Biochemist: This site on bacterial acyl carrier protein mixes acidic side chains with leucine, valine and methionine, so a binder has to accommodate negative charge and nonpolar surface side by side.

The target: MDVLETVKEIIAEELMLDEDEVTAEATFDDLGADSLDIVEIVMAFEDEFDVEIPDEDAEEIQTVQDAVDYINDLL

The starting nanobody: QVQLQESGGGLVQAGGSLRLSCKASGIIFSLYDMTWYRQAPGKERELVALIRPDGKARTVDSVKGRFTISRDNVQNTVYLEMNNLKPEDTAVYYCNAVDRRERLDYWGQGTQVTVSS

Folding the sequences together gives this model.
């Protein structure tokens, strides 16, 4: 499983973007995510990777790469 | 006809508690994510909490540990338990039902919560 590719697919799906628009360096704000979008994305990560992401940790995830790094540390 | 009707708002002293309810009709409630938003005077409406059909829930940091969202899929009702209320929690609280697959959402009329210091 390619964590980066899966994370990009989830974010693109939730935000109605092409995967090419979801770069590793982008913040969720850069991609146009509002608060509901971010909550839905984090919950989608939890489902896909079968992990729990505490709220404190979710607040520290600001870029696509941050999400990838966080999930890789859990797997 | 889709209707979301909030209730349970009111005036409470700081440190107090309130329980908000939102009764839904005209939708298949068990298919919807349910959310609470709030809007304070002069501010933008902000997300407070979300609960999925299966009961998985998240709350925002500003209310973490004080507010709990829950749902009853038999009664078609979502709740917001608000404890240790603060004056900054004063707002109109809105219930929102979201079908992300169909890209539909519905809003209630709102219920006023006022927390006096």
């Amino acid at each position: 499983m390619d964590v980066l590719e899966t994370v990009k697919e989830i974010i693109a799906e939730e935000l109605m973007l092409d995967e090419d628009e979801v770069t590793a360096e982008a913040t969720f704000d850069d991609l146009g995510a509002d608060s509901l979008d971010i909550v839905e994305i984090v919950m989608a990560f939890e489902d896909e990777f079968d992990v729990e992401i505490p709220d404190e940790d979710a607040e520290e995830i600001q870029t696509v790469q941050d999400a990838v790094d966080y999930i890789n540390d859990l797997l | 006809q889709v209707q979301l009707q909030e209730s349970g708002g009111g005036l409470v002293q700081a440190g107090g508690s309130l329980r908000l309810s939102c009764k839904a009709s005209g939708i298949i409630f068990s298919l919807y994510d349910m959310t609470w938003y709030r809007q304070a005077p002069g501010k933008e409406r902000e997300l407070v909490a979300l609960i999925r059909p299966d009961g998985k829930a998240r709350t925002v940091d500003s209310v973490k540990g004080r507010f709990t969202i829950s749902r009853d899929n038999v009664q078609n009702t979502v709740y917001l338990e608000m404890n240790n209320l603060k004056p900054e929690d004063t707002a109109v609280y809105y219930c929102n039902a979201v079908d992300r697959r169909e890209r539909l959402d519905y809003w209630g009329q709102g219920t006023q919560v006022t927390v006096s210091s």

Structural biologist: Every structure and change in binding here is a computational prediction, unconfirmed by measurement. Replacements are always in the binder, and numbering is sequential along each chain, with no antibody scheme.

Biochemist: Does Asp33 to Ser, in CDR1, reduce affinity?

Structural biologist: No, predicted affinity stays about level. Asp33 sits near the like-charged target Glu40, whereas serine hydrogen-bonds to it. That looks favorable, yet brings no clear gain, so the starting design remains the current lead.

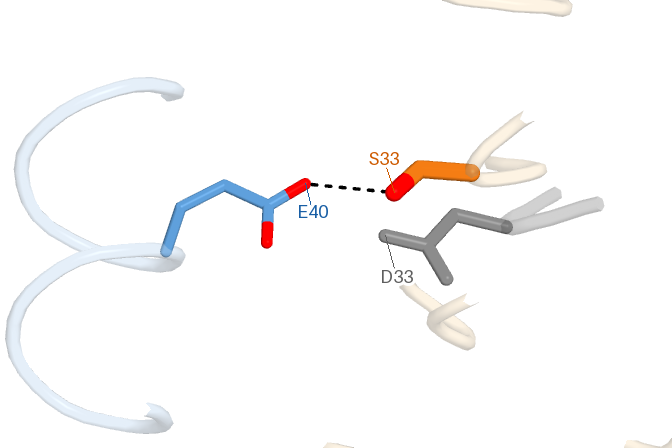
Asp33 to Ser beside target Glu40, with the old side chain gray, the new one orange and target residues blue. Only one of the repeated predictions is pictured each time, with dashes for its possible hydrogen bonds; only those that persist from model to model count as bonds in the text.

Biochemist: With Arg100 to Gln, in CDR3, is binding tightened or loosened?

Structural biologist: Seemingly neither, in the model. Arginine forms a salt bridge with target Glu14 and rests against Glu40, while glutamine only grazes target Leu36 and Glu40. The contacts don't explain why that loss costs so little. Arg100 stays.

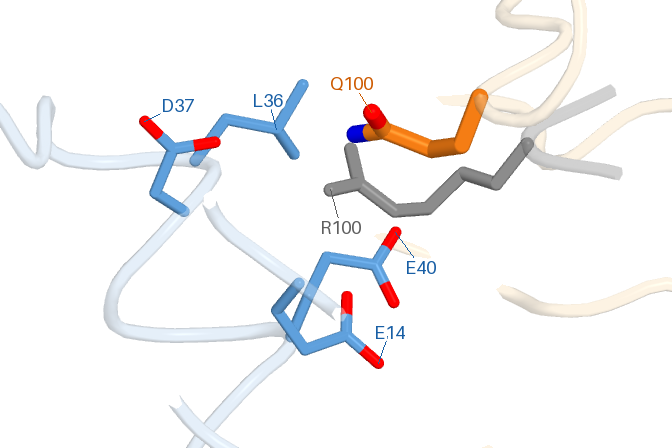
Arg100 to Gln, with target Glu14, Leu36, Asp37 and Glu40.

Biochemist: Do Val98 to Arg and Arg100 to Lys, both in CDR3, leave binding unchanged?

Structural biologist: No, predicted binding goes up. Val98 has no lasting contact, but arginine pairs with target Asp34 and Asp37 and lies against Leu36. Lys100 keeps the bridge to target Glu14 and adds Glu40. Matching these carboxylates with positive charge plausibly helps, though the credit is shared. Both enter the current lead.

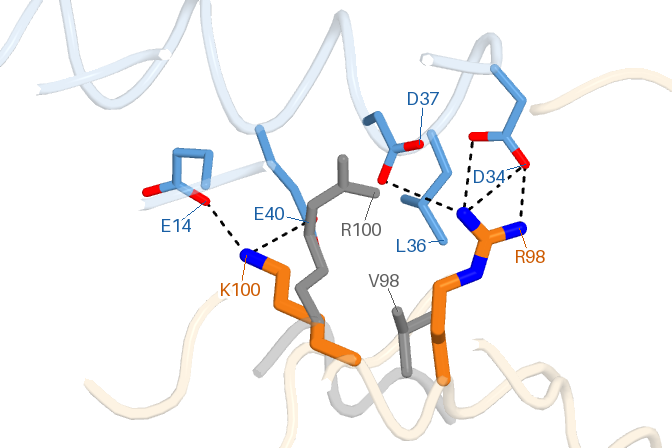
Val98 to Arg and Arg100 to Lys, with the old binder laid onto the new pose near target Glu14, Asp34, Asp37 and Glu40.

Biochemist: What is your estimate for Lys56 to Arg, in CDR2?

Structural biologist: It likely maintains binding. Lysine touches target Met43 and bridges to Glu46 and Asp47; arginine retains only Asp47. The other contacts appear dispensable, and the replacement is not adopted.

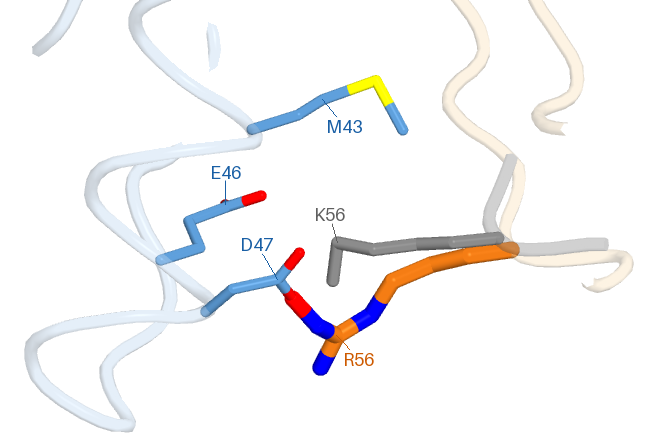
Lys56 to Arg, with target Met43, Glu46 and Asp47.

Biochemist: Is Arg103 to Leu, in CDR3, likely to hurt the interaction?

Structural biologist: No, it is predicted to stay about the same. Arg103 bridges to target Asp37 in the current lead, and leucine makes no stable contact. Binder Lys100 gains a hydrogen bond to the backbone of target Glu14, perhaps compensating. Arg103 stays.

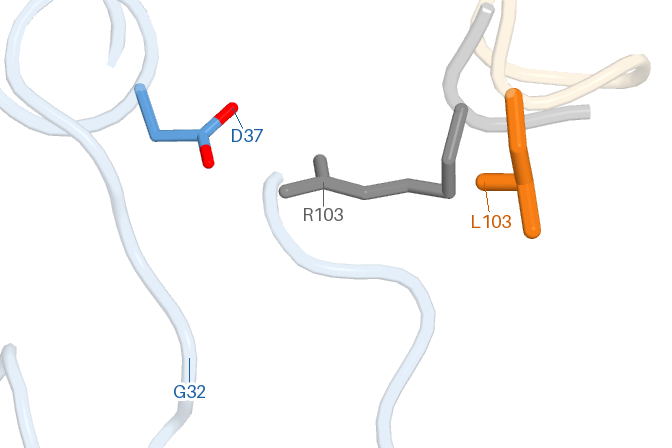
Arg103 to Leu, with target Gly32 and Asp37.

Biochemist: Lys56 to Met: keep or toss?

Structural biologist: Either, as computed binding hardly moves. Methionine still lies against target Met43 and Asp47, but cannot bridge to Glu46 or Asp47, and binder Arg52 also loses its bridge to Asp47. Charge seems optional at position 56. The current lead is unchanged.

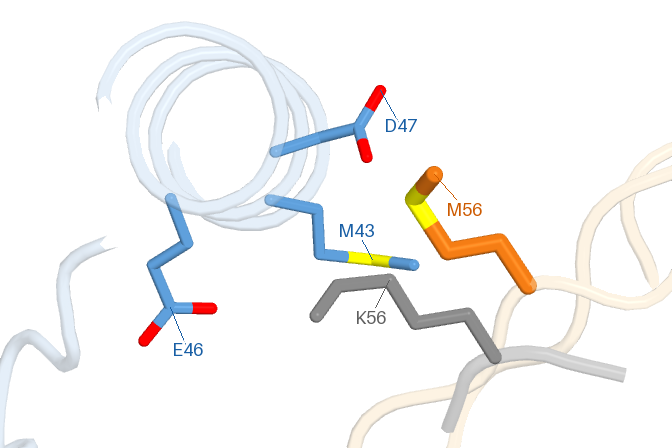
Lys56 to Met, with target Met43, Glu46 and Asp47.

Biochemist: Do Lys56 to Gln and Arg58 to Trp, both in CDR2, reduce affinity?

Structural biologist: No, they raise predicted affinity. Gln56 trades salt bridges for a hydrogen bond to the backbone of target Met43. Arg58 bridges to target Glu46 and Asp55; tryptophan instead hydrogen-bonds to Asp55, while keeping contact with Val39 and Met43. Its broad ring may cover that nonpolar patch better. Binder Arg52 also switches from target Asp47 to Glu14. The pair is carried forward.

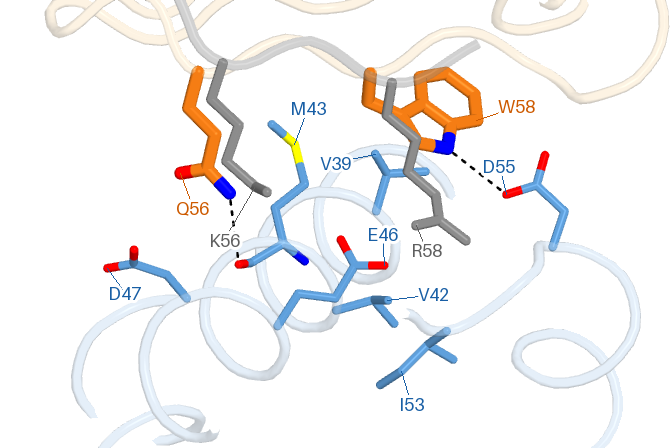
Lys56 to Gln and Arg58 to Trp, with target Val39, Met43, Glu46, Asp47 and Asp55.

Biochemist: With Leu50 to Ser, in CDR2, and Arg98 to Ile, is binding tighter or looser?

Structural biologist: Much looser, by the look of the prediction, which gives no reliable bound arrangement. In the current lead, Leu50 nestles against target Leu36, Glu40 and Met43, and Arg98 pairs with target Asp34 and Asp37. Losing nonpolar surface, charge or both could be responsible. Neither replacement is kept.

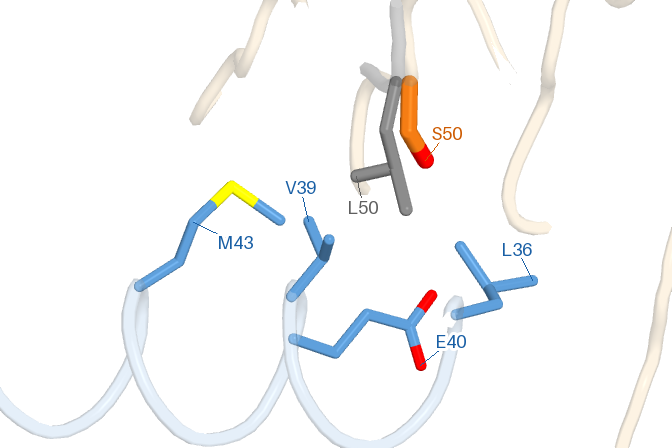
Leu50 to Ser, with target Leu36, Val39, Glu40 and Met43.

Biochemist: Does Arg98 to His leave binding unchanged?

Structural biologist: No, predicted binding goes down. Histidine still touches target Leu36, but the bridges to Asp34 and Asp37 disappear. It is shorter and mostly neutral, so this single replacement suggests that reach and positive charge matter here. Arg98 stays.

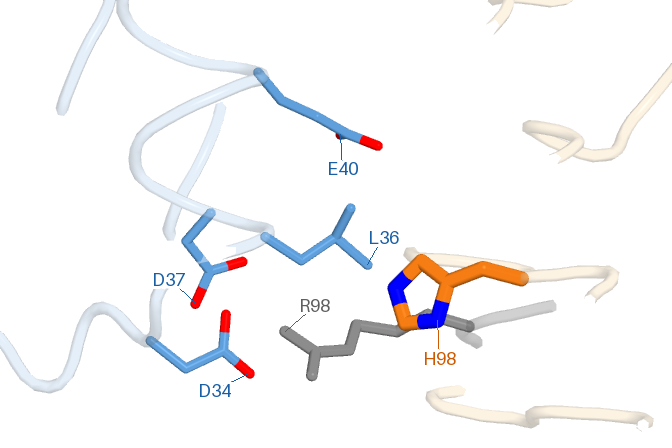
Arg98 to His, with target Asp34, Leu36, Asp37 and Glu40.

Biochemist: How would you estimate Trp58 to Gln with Arg103 to His?

Structural biologist: They likely impair binding severely, and the model cannot place the binder with confidence. They remove the ring over target Val39 and Met43 and the arginine paired with target Asp37. Since leucine is tolerated at 103, I suspect the tryptophan's loss, but this trial doesn't isolate it. Both are dropped.

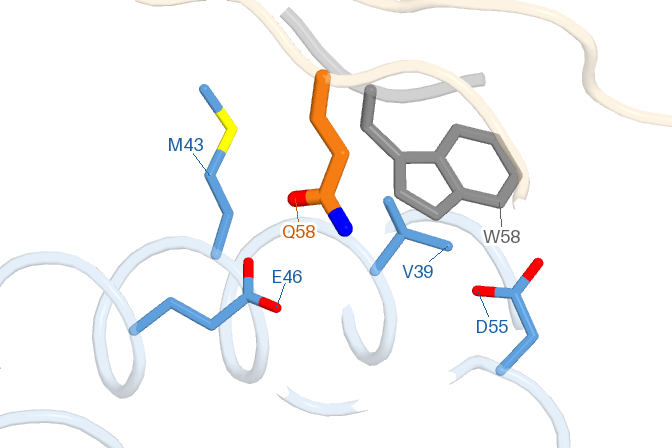
Trp58 to Gln, with target Val39, Met43, Glu46 and Asp55.

Biochemist: Are Leu50 to His and Trp58 to Arg likely to hurt?

Structural biologist: Yes, they are expected to. His50 keeps leucine's neighbors, adds target Val39 and hydrogen-bonds to Glu40. Arg58 bridges to target Glu46 and Asp55 but leaves Val39. Meanwhile, binder Arg52 and Gln56 lose their polar links to target Glu14 and Met43, respectively. The new polar contacts may be poor compensation for nonpolar cover, and the current lead stands.

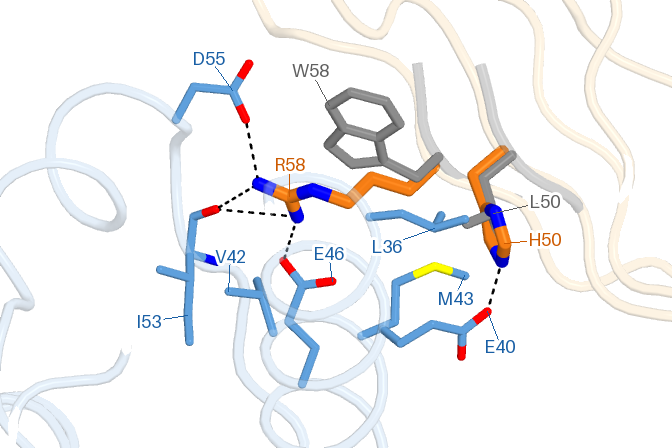
Leu50 to His and Trp58 to Arg, with target Leu36, Glu40, Met43, Glu46 and Asp55.

Biochemist: Asp33 to Gly: keep or toss?

Structural biologist: Keep; predicted binding improves greatly. Glycine has no persistent contact, but the carboxylate near target Glu40 is gone, and binder Arg52 now bridges to that glutamate. Binder Leu50 also reaches target Val39, and binder Arg101 meets target Met16. Serine removes the charge too, without benefit in the starting design, so extra room or backbone freedom may matter, as may the intervening replacements. Gly33 joins the current lead.

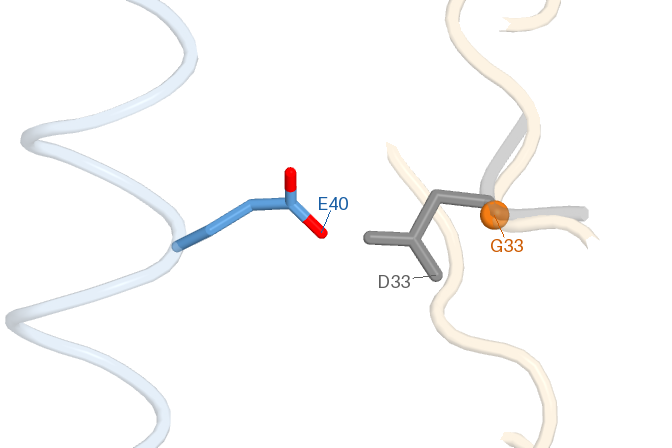
Asp33 to Gly, beside target Glu40.

Biochemist: Does Ile28 to Thr, in CDR1, reduce affinity?

Structural biologist: No, it leaves predicted affinity about where it is. Neither side chain engages the target consistently, which probably explains the indifference. Ile28 stays.

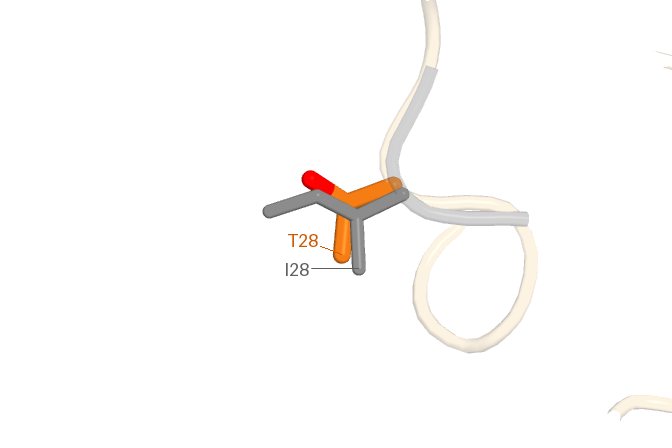
Ile28 to Thr, with no target residue close enough to be drawn.

Biochemist: Does Leu50 to Val tighten or loosen binding?

Structural biologist: It tightens it, in the model. Leucine now touches target Val39, Glu40 and Met43, whereas valine touches Leu36, Val39 and Met43. Exchanging an acidic neighbor for a nonpolar one plausibly suits this compact hydrocarbon side chain. Val50 is carried forward.

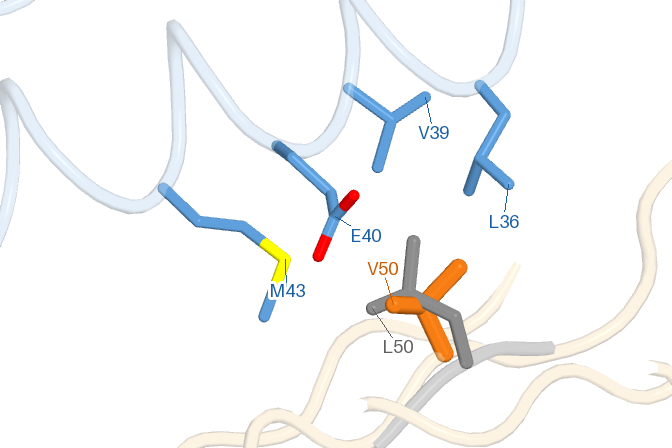
Leu50 to Val, with target Leu36, Val39, Glu40 and Met43.

Biochemist: Is binding unchanged by Val50 to Asp?

Structural biologist: No, computed binding falls. Aspartate keeps target Leu36, loses Val39 and Met43, and brings negative charge near Glu40, which loses its bridge to binder Lys100. Repulsion and lost packing probably both contribute. Val50 stays.

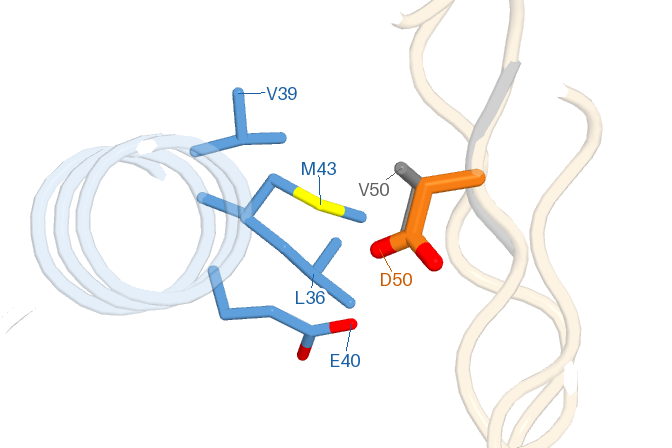
Val50 to Asp, with target Leu36, Val39, Glu40 and Met43.

Biochemist: Your estimate for Val50 to Ile with Trp58 to His?

Structural biologist: They likely impair binding. Isoleucine keeps target Met43 but swaps Leu36 and Val39 for Glu40. His58 preserves the contacts with target Val39 and Met43 and the hydrogen bond to Asp55, though it no longer rests against that aspartate. Either a bulkier residue at 50 or a smaller ring at 58 could be at fault. Neither is adopted.

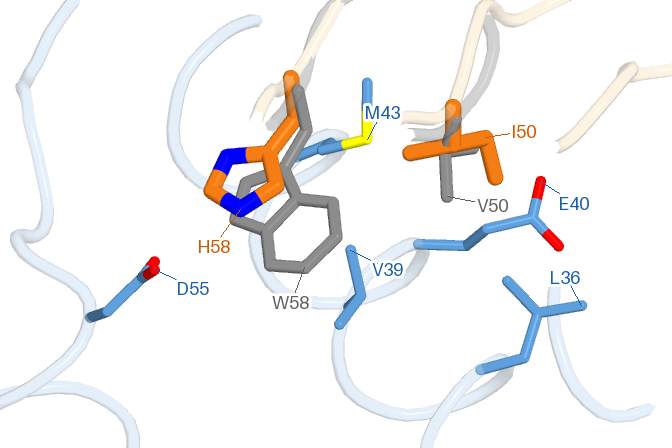
Val50 to Ile and Trp58 to His, with target Leu36, Val39, Glu40, Met43 and Asp55.

Biochemist: Would Trp58 to Tyr with Arg98 to Leu hurt the interaction?

Structural biologist: Yes, the prediction is far worse. Tyrosine reproduces tryptophan's contacts, but Leu98 cannot pair with target Asp34 or Asp37 and only brushes Leu36. Binder framework residue Leu47 also loses target Ser35 and Leu36. The missing charge fits the histidine result at 98, although tyrosine may contribute. Both are dropped.

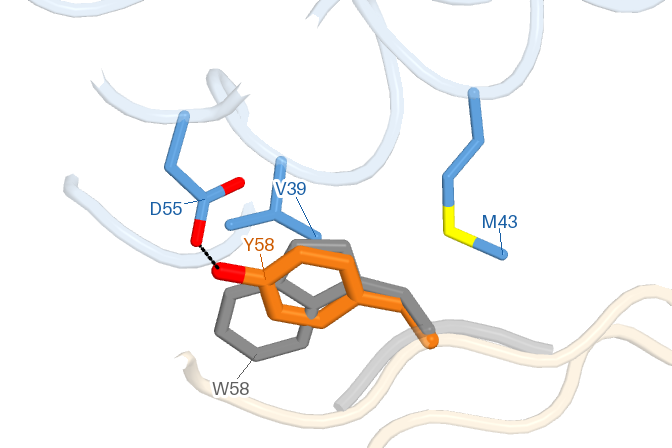
Trp58 to Tyr, with target Val39, Met43 and Asp55.

Biochemist: Trp58 to Tyr with Lys100 to Ser: keep or toss?

Structural biologist: Toss; predicted binding worsens sharply. Tyrosine again keeps the contacts, while serine gives up the bridges to target Glu14 and Glu40 and just skims Met16. That loss may matter, but glutamine is tolerated at 100 in the starting design, and tyrosine is never tried alone, so the blame is unresolved. The current lead stands.

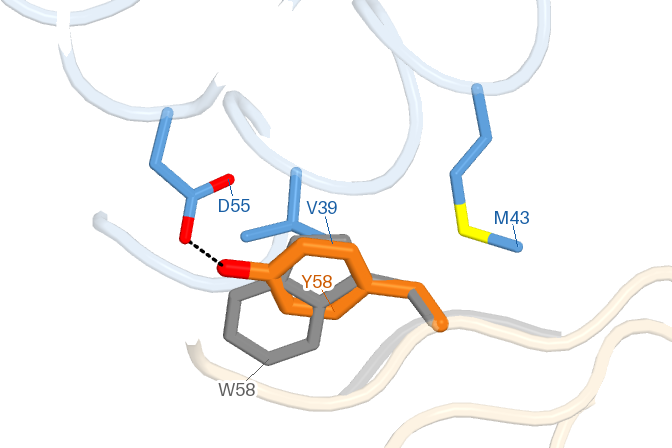
Trp58 to Tyr, shown against target Val39, Met43 and Asp55.

Biochemist: Do Gln56 to Lys and Trp58 to Arg reduce affinity?

Structural biologist: Yes, predicted affinity drops steeply. Restoring these starting residues creates bridges from Lys56 to target Asp47 and from Arg58 to target Glu46 and Asp55. However, the ring over target Val39 and the hydrogen bond to the Met43 backbone go, and binder Arg52 loses target Glu14 and Glu40. Where a charge sits appears to matter more than adding charge. Both are dropped.

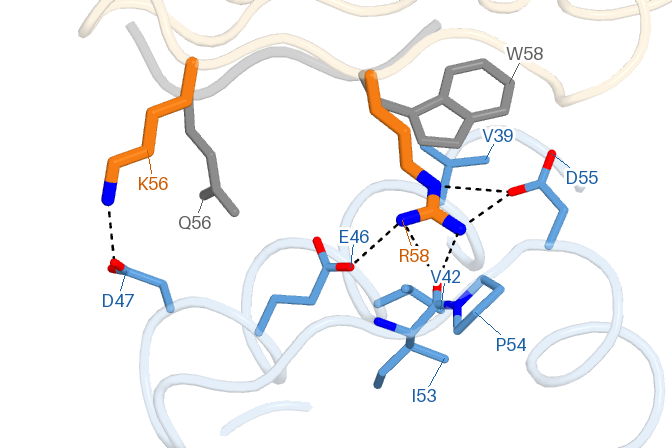
Gln56 to Lys and Trp58 to Arg, with target Val39, Glu46, Asp47 and Asp55.

Biochemist: Which design comes out best overall?

Structural biologist: The one carrying Gly33, Val50, Gln56, Trp58, Arg98 and Lys100. It is predicted to bind far better than the start, with a confidently modelled interface.

Its sequence: QVQLQESGGGLVQAGGSLRLSCKASGIIFSLYGMTWYRQAPGKERELVAVIRPDGQAWTVDSVKGRFTISRDNVQNTVYLEMNNLKPEDTAVYYCNARDKRERLDYWGQGTQVTVSS

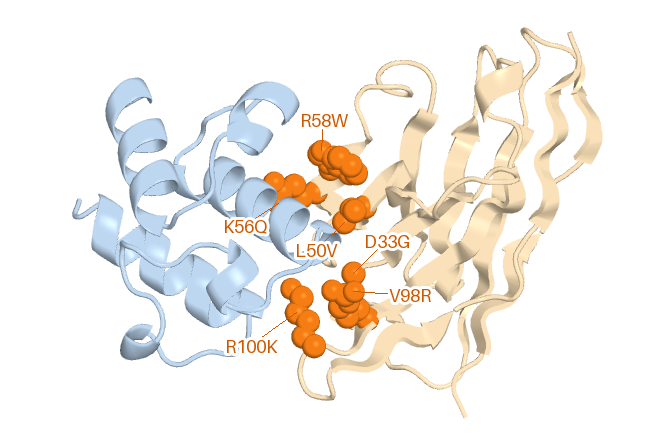
The whole final complex, with the target pale blue, the binder pale orange and side chains that differ from the start as orange spheres.

Biochemist: So what does this target want from a binder?

Structural biologist: The predictions favor nonpolar cover over target Leu36, Val39 and Met43, with positive charges placed alongside. In the binder, that means compact valine at 50 and tryptophan at 58, which also hydrogen-bonds to target Asp55. Trp58's advantage is seen only in combinations, including with Gln56, which reaches the backbone of target Met43.

For charge, the clearest case is binder Arg98, facing target Asp34 and Asp37. Binder Arg52 and Lys100 pair with target Glu14 and Glu40, though neither is shown to be essential alone, and glycine is favored at nearby binder position 33. Binder positions 28 and 103 tolerate the single replacements tried.

The predictions argue against acidic binder residues near target Glu40, polar residues at binder position 50, losing the charge at 98, and trading the ring at 58 for salt bridges simply because the target is acidic.